Q: How does a binder grip a site that combines a strand's backbone hydrogen-bonding groups with greasy side chains and acidic loops?

A: That is the problem posed by this bacterial transferase hexapeptide repeat protein from Helicobacter. Every structure and change in binding here is computed, not measured.

Q: The target sequence is: MVFIGDRVAIATNVTLICDSNPNNSHLKNFTKIQERLIYTKKIIIESDCWIGANATILGGVKIGQYSIVGAGSVVTTDVDSYSIYAGVPARKLRSIR

The starting minibinder is: SKSKPKLKVSKGVFKITIYLNGIPKINITLESSDAVEEAVRILYKLLGLKPSDKEIKEILKEFEREKRKGSKEFVVKIGNGEIVVDIKEFLKNQ

Structure prediction before any mutation:
């Protein structure tokens, strides 16, 4: 499931990945992989966010309102509201306010 | 030993591209049960529009028809937006 709030700006080629599965790799046979890394989870992007070009957002992530995700970033954890995150993996650069 | 385990089909995961003004904006993987409906609702949201349940239902009926026909793709156009659903990719999970 993907939820996108009002007035969200999404630049070119943003990727939302709700699932994680090693498919036919034998990695799937490890308990840690089965319990923590194989999932289908929702993505939430709250209102008034700006998601930069070629950013990737993983399942289970919530992007708080009025936040910016830098271009080319890989977002693996929640993004605080009113914040700028960037990088691979994305980290908070600063608050907007 | 058995040489090959059965490939786990990643059932219910579609790859869907949402376009605005011919530009690919979002590439999504979604659960199959509601994937097309979720993508359509996202496009309406990006356009600032609210769909009726009847509109959604008609789009989903059209998708089921195209899927039964064996179509390679399903395309929905709404305003200046477009959704392309790769039906063949769904069936290729082996």
């Amino acid at each position: 499931m993907v939820f996108i709030g009002d007035r969200v700006a999404i630049a070119t080629n943003v990727t939302l990945i709700c699932d994680s599965n090693p498919n036919n790799s034998h990695l799937k046979n490890f308990t840690k992989i089965q319990e923590r890394l194989i999932y289908t989870k929702k993505i939430i992007i709250e209102s008034d966010c700006w998601i930069g070009a070629n950013a990737t957002i993983l399942g289970g992530v919530k992007i708080g309102q009025y936040s910016i995700v830098g271009a080319g970033s890989v977002v693996t954890t929640d993004v605080d509201s009113y914040s700028i995150y960037a990088g691979v993996p994305a980290r908070k650069l600063r608050s907007i306010r | 030993s058995k040489s090959k385990p059965k490939l786990k089909v990643s059932k219910g995961v579609f790859k869907i591209t949402i376009y605005l003004n011919g530009i690919p904006k979002i590439n999504i993987t979604l659960e199959s049960s509601d994937a097309v409906e979720e993508a359509v609702r996202i496009l309406y949201k990006l356009l600032g529009l609210k769909p009726s349940d009847k509109e959604i239902k008609e789009i989903l009926k059209e998708f089921e028809r195209e899927k039964r026909k064996g179509s390679k793709e399903f395309v929905v156009k709404i305003g200046n937006g477009e959704i392309v659903v790769d039906i063949k990719e769904f069936l290729k999970n082996q």

How do they meet?

A: The binder's second strand pairs with the target's backbone from Asn13 to Leu16, while its first helix lies against the target's N-terminal residues. Each mutant is made from, and compared with, the best design so far, the incumbent.

Q: What does L7Q/E31S do in the binder's loops?

A: Predicted affinity increases, making this the incumbent. Gln7 gives up leucine's contact with target Asn24. Glu31 only grazes target Thr40, whereas Ser31 hydrogen-bonds to both Thr40 and Asp19. A small hydroxyl plausibly suits that acidic spot, though neither mutation is tested alone.

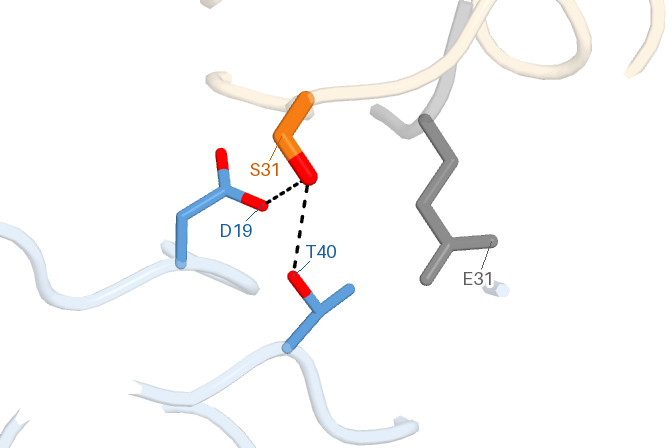
E31S is shown with the old side chain gray, the new one orange, and target Asp19 and Thr40 blue. These views use one predicted model apiece and draw its polar contacts as dashes; only those that persist from model to model count as bonds in the text.

Q: And K11E/V13A, also in a loop?

A: The predicted effect is neutral, so the incumbent stays. Binder position 11 has no lasting contact either way, and position 13 just brushes target Asp19 as valine or alanine.

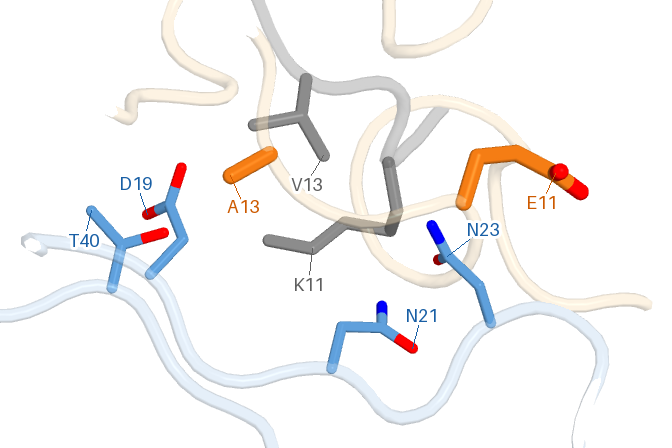
V13A and K11E are shown with target Asp19, Asn21, Asn23 and Thr40.

Q: What about N27K, in the pairing strand?

A: Predicted affinity hardly moves, and Asn27 remains. Lysine loses the contacts with target Asn13 and Thr15 but keeps the backbone bonds to Val14 and Leu16, which may matter more.

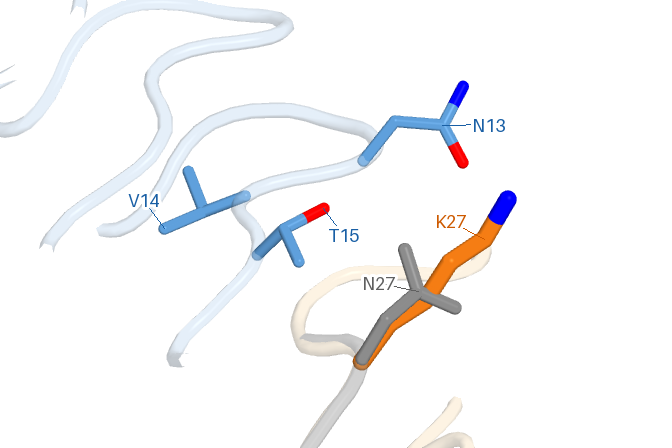
N27K appears beside target Asn13, Val14 and Thr15.

Q: How does S31L/I42E fare?

A: The predicted effect is negative, and the binder has no reliable placement. Leucine lacks serine's hydroxyl for target Asp19 and Thr40, while glutamate puts charge where the helix's Ile42 meets target Val2 and Ile4. Either could be responsible.

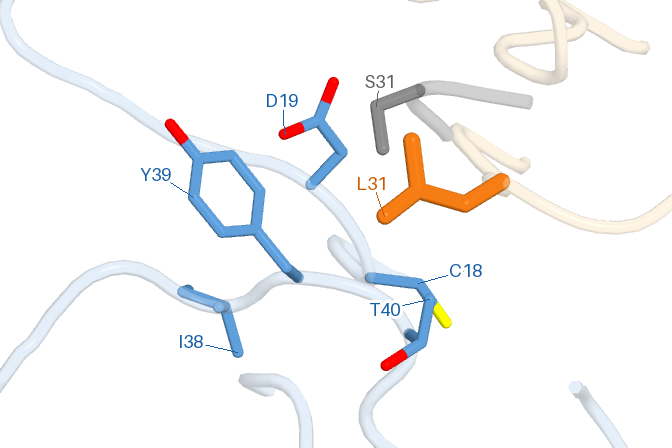
S31L is drawn with target residues including Asp19 and Thr40.

Q: What happens with E38D in the first helix?

A: Predicted affinity increases, and the mutation is kept. Asp38 retains the hydrogen bonds to the backbone of target Met1 and Val2, and now packs against both. Binder Leu30 also reaches target Met1, suggesting that the shorter side chain allows a closer fit.

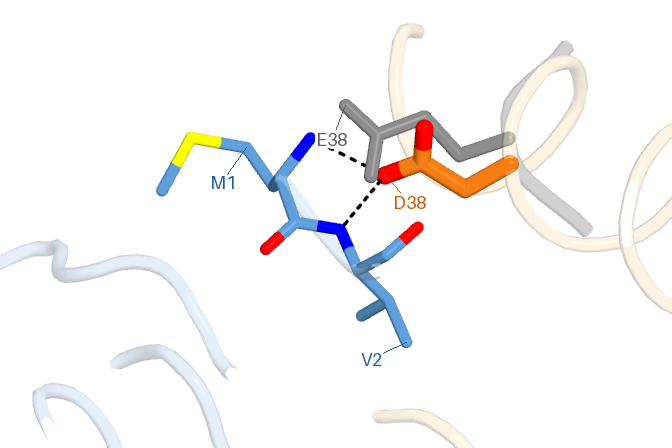
E38D is shown with target Met1 and Val2.

Q: And I23E, early in the pairing strand?

A: There is no clear change in predicted affinity, so Ile23 stays. Glutamate hydrogen-bonds to and rests against target Thr12, which isoleucine only skims, but that brings no evident benefit here.

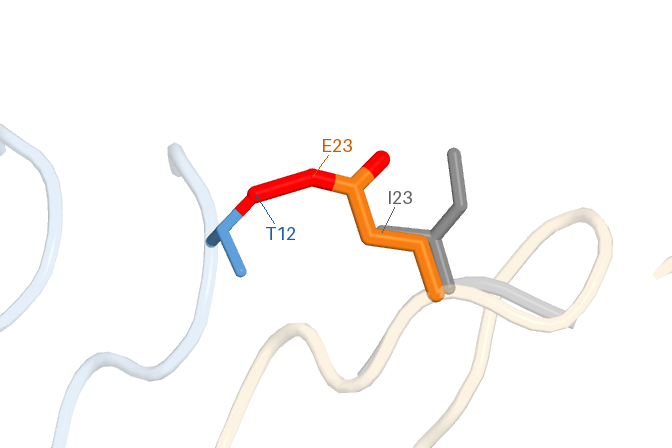
I23E appears beside target Thr12.

Q: What comes of I23L/K45F?

A: Predicted affinity decreases sharply, leaving no dependable model of the complex. Leucine is a conservative swap near target Thr12, but phenylalanine cannot replace the salt bridge from the helix's Lys45 to target Asp6. That loss is the likelier cause, although it is not isolated.

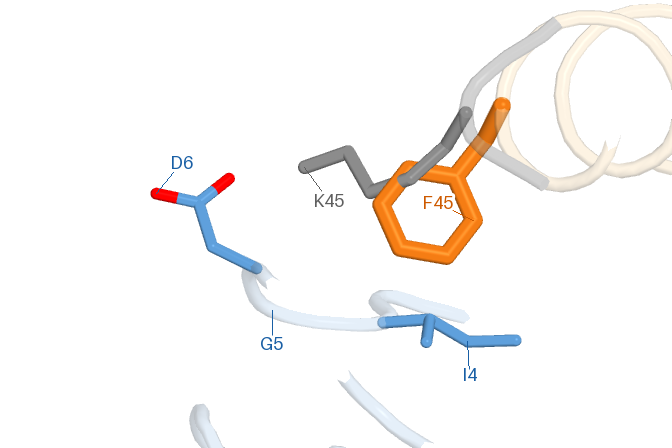
K45F is drawn with target Ile4, Gly5 and Asp6.

Q: What about I28K, in mid-strand?

A: The predicted effect is strongly negative, and the binding geometry becomes uncertain. Ile28 lies against target Leu16, so lysine would probably bring an unpaired charge into a hydrophobic patch.

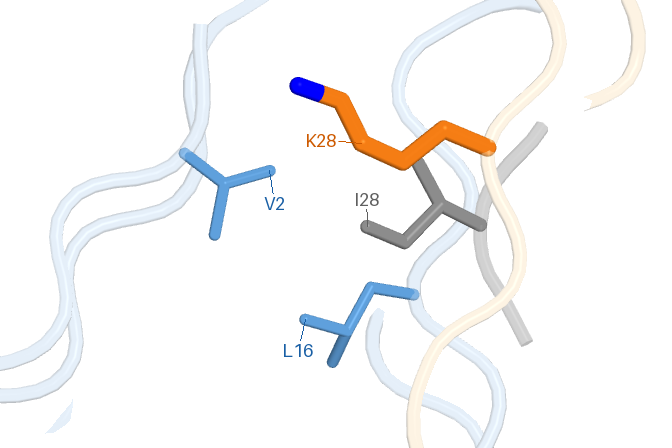
I28K is shown with target Val2 and Leu16.

Q: How does T29I/D38N do, changing strand and helix together?

A: Its predicted effect is positive, and both mutations carry forward. Ile29 keeps the backbone bonds to target Leu16 and Cys18, adds one to Asp19 and packs against Ile17, as suits a branched, strand-favoring hydrophobe. Asn38 still touches target Met1 and Val2 but hydrogen-bonds only to Val2, and binder Leu30 loses its Met1 contact. The strand's gains may outweigh these losses.

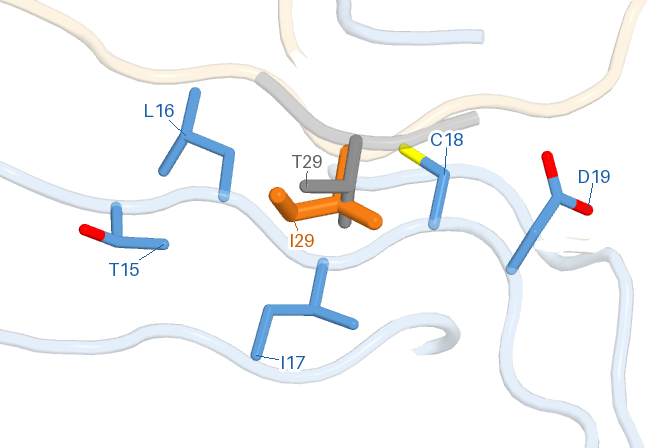
T29I appears alongside target Thr15 through Asp19.

Q: And K8P/K25L?

A: Predicted affinity decreases. Leu25 preserves strand pairing and packing on target Ile10 but loses lysine's hydrogen bond to that residue's backbone. Binder position 8 has no steady contact before or after, though proline could distort its loop, so the cause is unresolved.

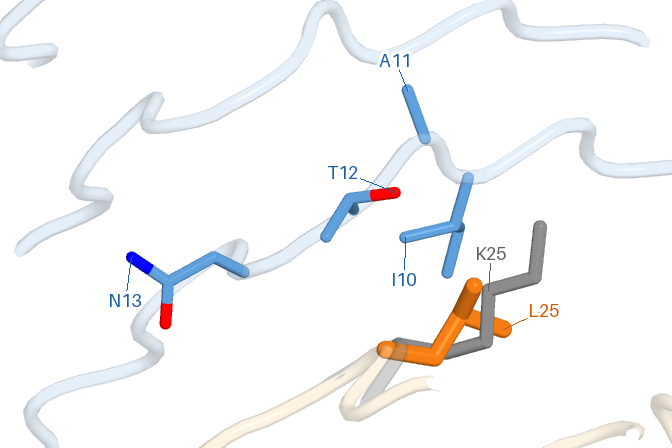
K25L is drawn with target Ile10 through Asn13.

Q: What does S31E/E55I do?

A: It has a negative predicted effect. Glu31 keeps a backbone bond to target Asp19 but replaces serine's side-chain bond with a nearby like charge. Repulsion is a reasonable explanation, since position 55, in the binder's second helix, does not engage the target in either form.

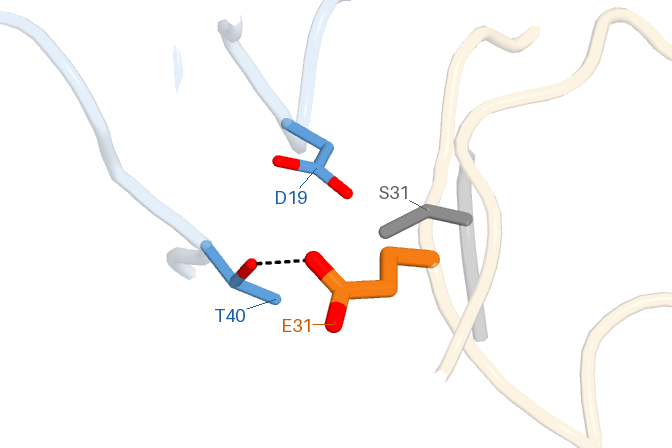
S31E is shown with target Asp19 and Thr40.

Q: What about L30I/N38I?

A: Predicted affinity holds level, and neither mutation is adopted. Either side chain at binder position 30 touches target Cys18. Ile38 still packs against target Val2 but loses the hydrogen bond and the Met1 contact, perhaps offset by binder Val13 settling against target Asp19.

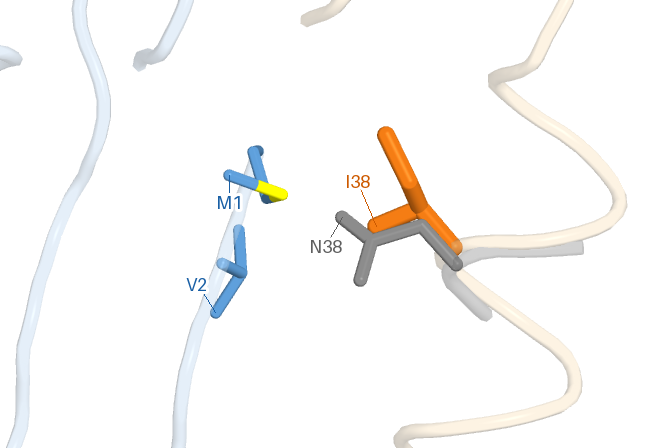
N38I appears beside target Met1 and Val2.

Q: And K25I by itself?

A: The predicted effect is negligible, and Lys25 stays. Like leucine, isoleucine keeps the pairing and packing while losing the hydrogen bond to target Ile10. That bond therefore seems dispensable, which casts suspicion on the proline in K8P/K25L.

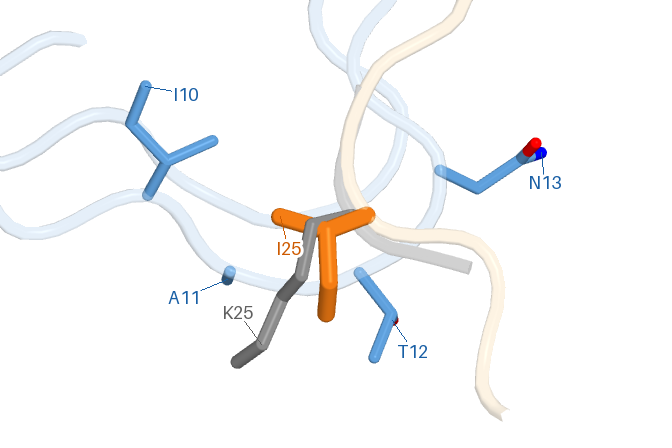
K25I is drawn with target Ile10 through Asn13.

Q: How does G12A/I29R fare?

A: Predicted affinity decreases. Arg29 still leans on target Ile17, but its backbone bond to Asp19 disappears, as does binder Asn27's bond to target Thr15. In the binder's loop, Ala12 loses glycine's faint contact with target Asp19. The strand may sit less well, though either mutation could contribute.

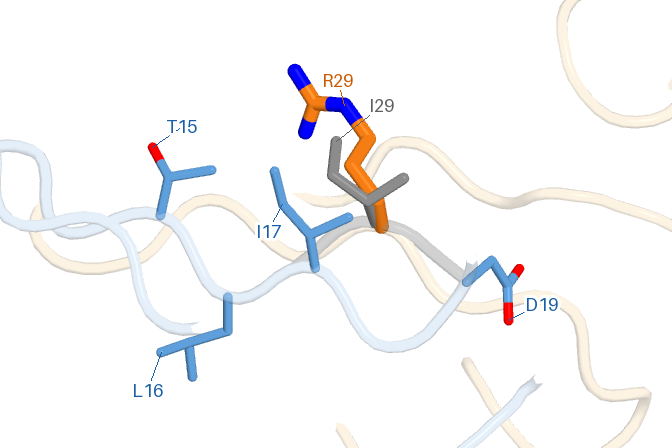
I29R is shown with target Thr15, Leu16, Ile17 and Asp19.

Q: What does I23E do on the present incumbent?

A: Here predicted affinity increases, and Glu23 is kept. It packs against target Thr12, as isoleucine does, and adds a hydrogen bond. The same bond forms in the earlier, neutral mutant, so the contacts do not explain the difference. The intervening T29I/D38N may matter.

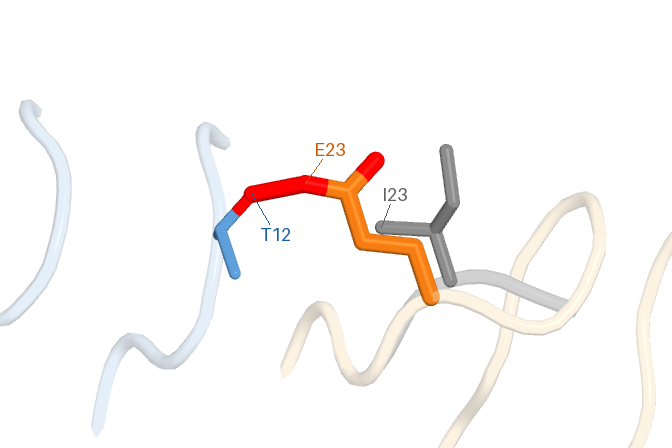
I23E is drawn next to target Thr12.

Q: What follows from E23R/N27W?

A: A large decrease in predicted affinity. Arg23 loses hold of target Thr12. Trp27 retains backbone pairing and a bond to target Asn13, and packs against Asn13 and Thr15, but no longer hydrogen-bonds to Thr15. Lost polar contacts and added bulk could both contribute.

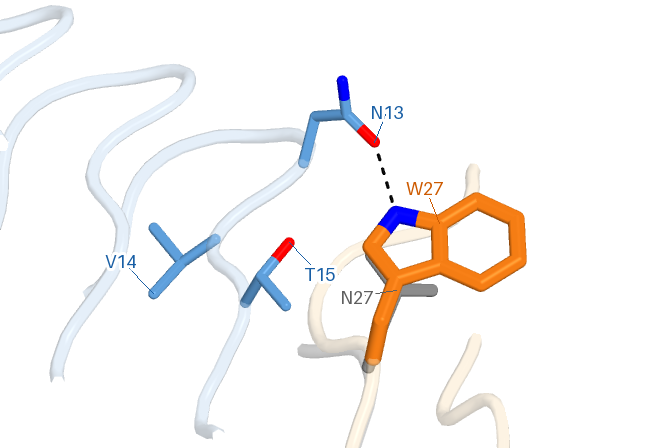
N27W appears with target Asn13, Val14 and Thr15.

Q: And Q7V, back in the loop?

A: The predicted effect is negative. Neither glutamine nor valine makes a persistent target contact, so the interface offers no explanation.

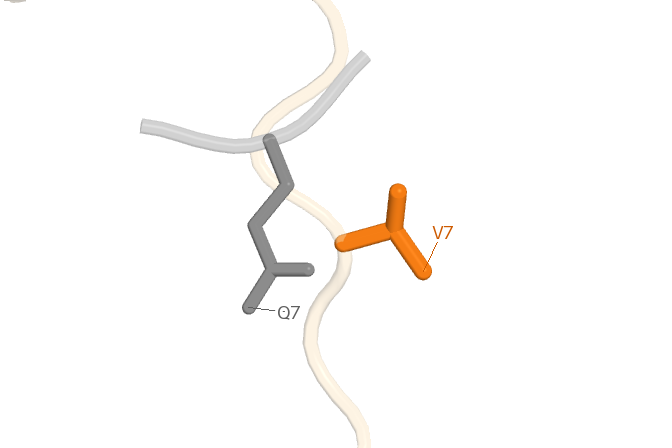
Q7V is shown with no target residue close enough to draw.

Q: What about N27Q/I28F?

A: Predicted affinity decreases steeply. Gln27 keeps backbone pairing but loses the bonds to target Asn13 and Thr15. Phe28 presses on target Val2 and Leu16, which the incumbent's isoleucine touches only lightly, and binder Lys45 loses contact with target Ile4. Since N27K is tolerated in an earlier background, crowding by the ring is a plausible but unproven cause.

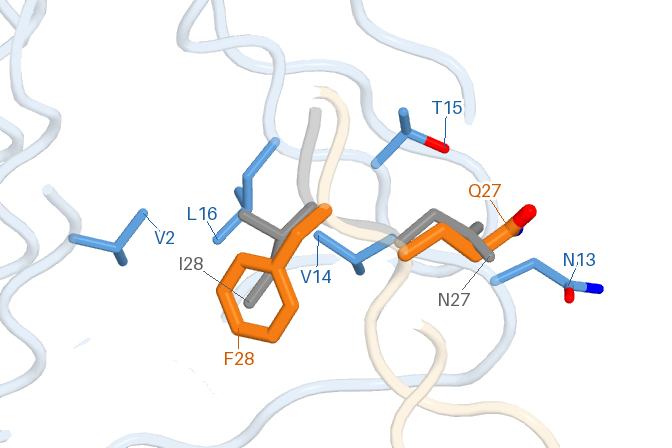
N27Q and I28F are drawn with target Val2 and Asn13 through Leu16.

Q: Which design is best overall?

A: The one carrying L7Q/I23E/T29I/E31S/E38N, with a confidently modelled interface and predicted affinity far above the start: SKSKPKQKVSKGVFKITIYLNGEPKINIILSSSDAVENAVRILYKLLGLKPSDKEIKEILKEFEREKRKGSKEFVVKIGNGEIVVDIKEFLKNQ

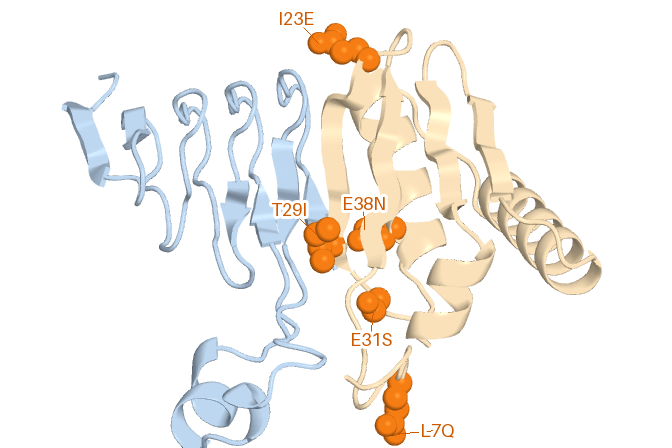
The final complex has the target pale blue, the binder pale orange, and side chains that differ from the start as orange spheres.

Q: So what does this target want from a binder?

A: The predictions favor a strand, around binder positions 24 to 29, paired with the target's backbone from Asn13 to Asp19. They favor aliphatic side chains along it: Ile26 and Ile28 near target Leu16, Ile29 on target Ile17, and leucine or isoleucine at 30 on target Cys18. Polar partners complete the seam, with Glu23 at target Thr12, helpful in only one background, Asn27 at target Asn13 and Thr15, and Ser31 at target Asp19. Position 25 accepts lysine or isoleucine.

On the binder's helix, they favor a compact residue at 38 by target Met1 and Val2, hydrophobic Ile42 on target Val2 and Ile4, and positive Lys45 opposite target Asp6. They argue against lysine at 28 and valine at 7. From paired mutations, and so less certainly, they also discourage acids at 31 or 42, arginine at 23 or 29, aromatic rings at 27, 28 or 45, and proline at 8.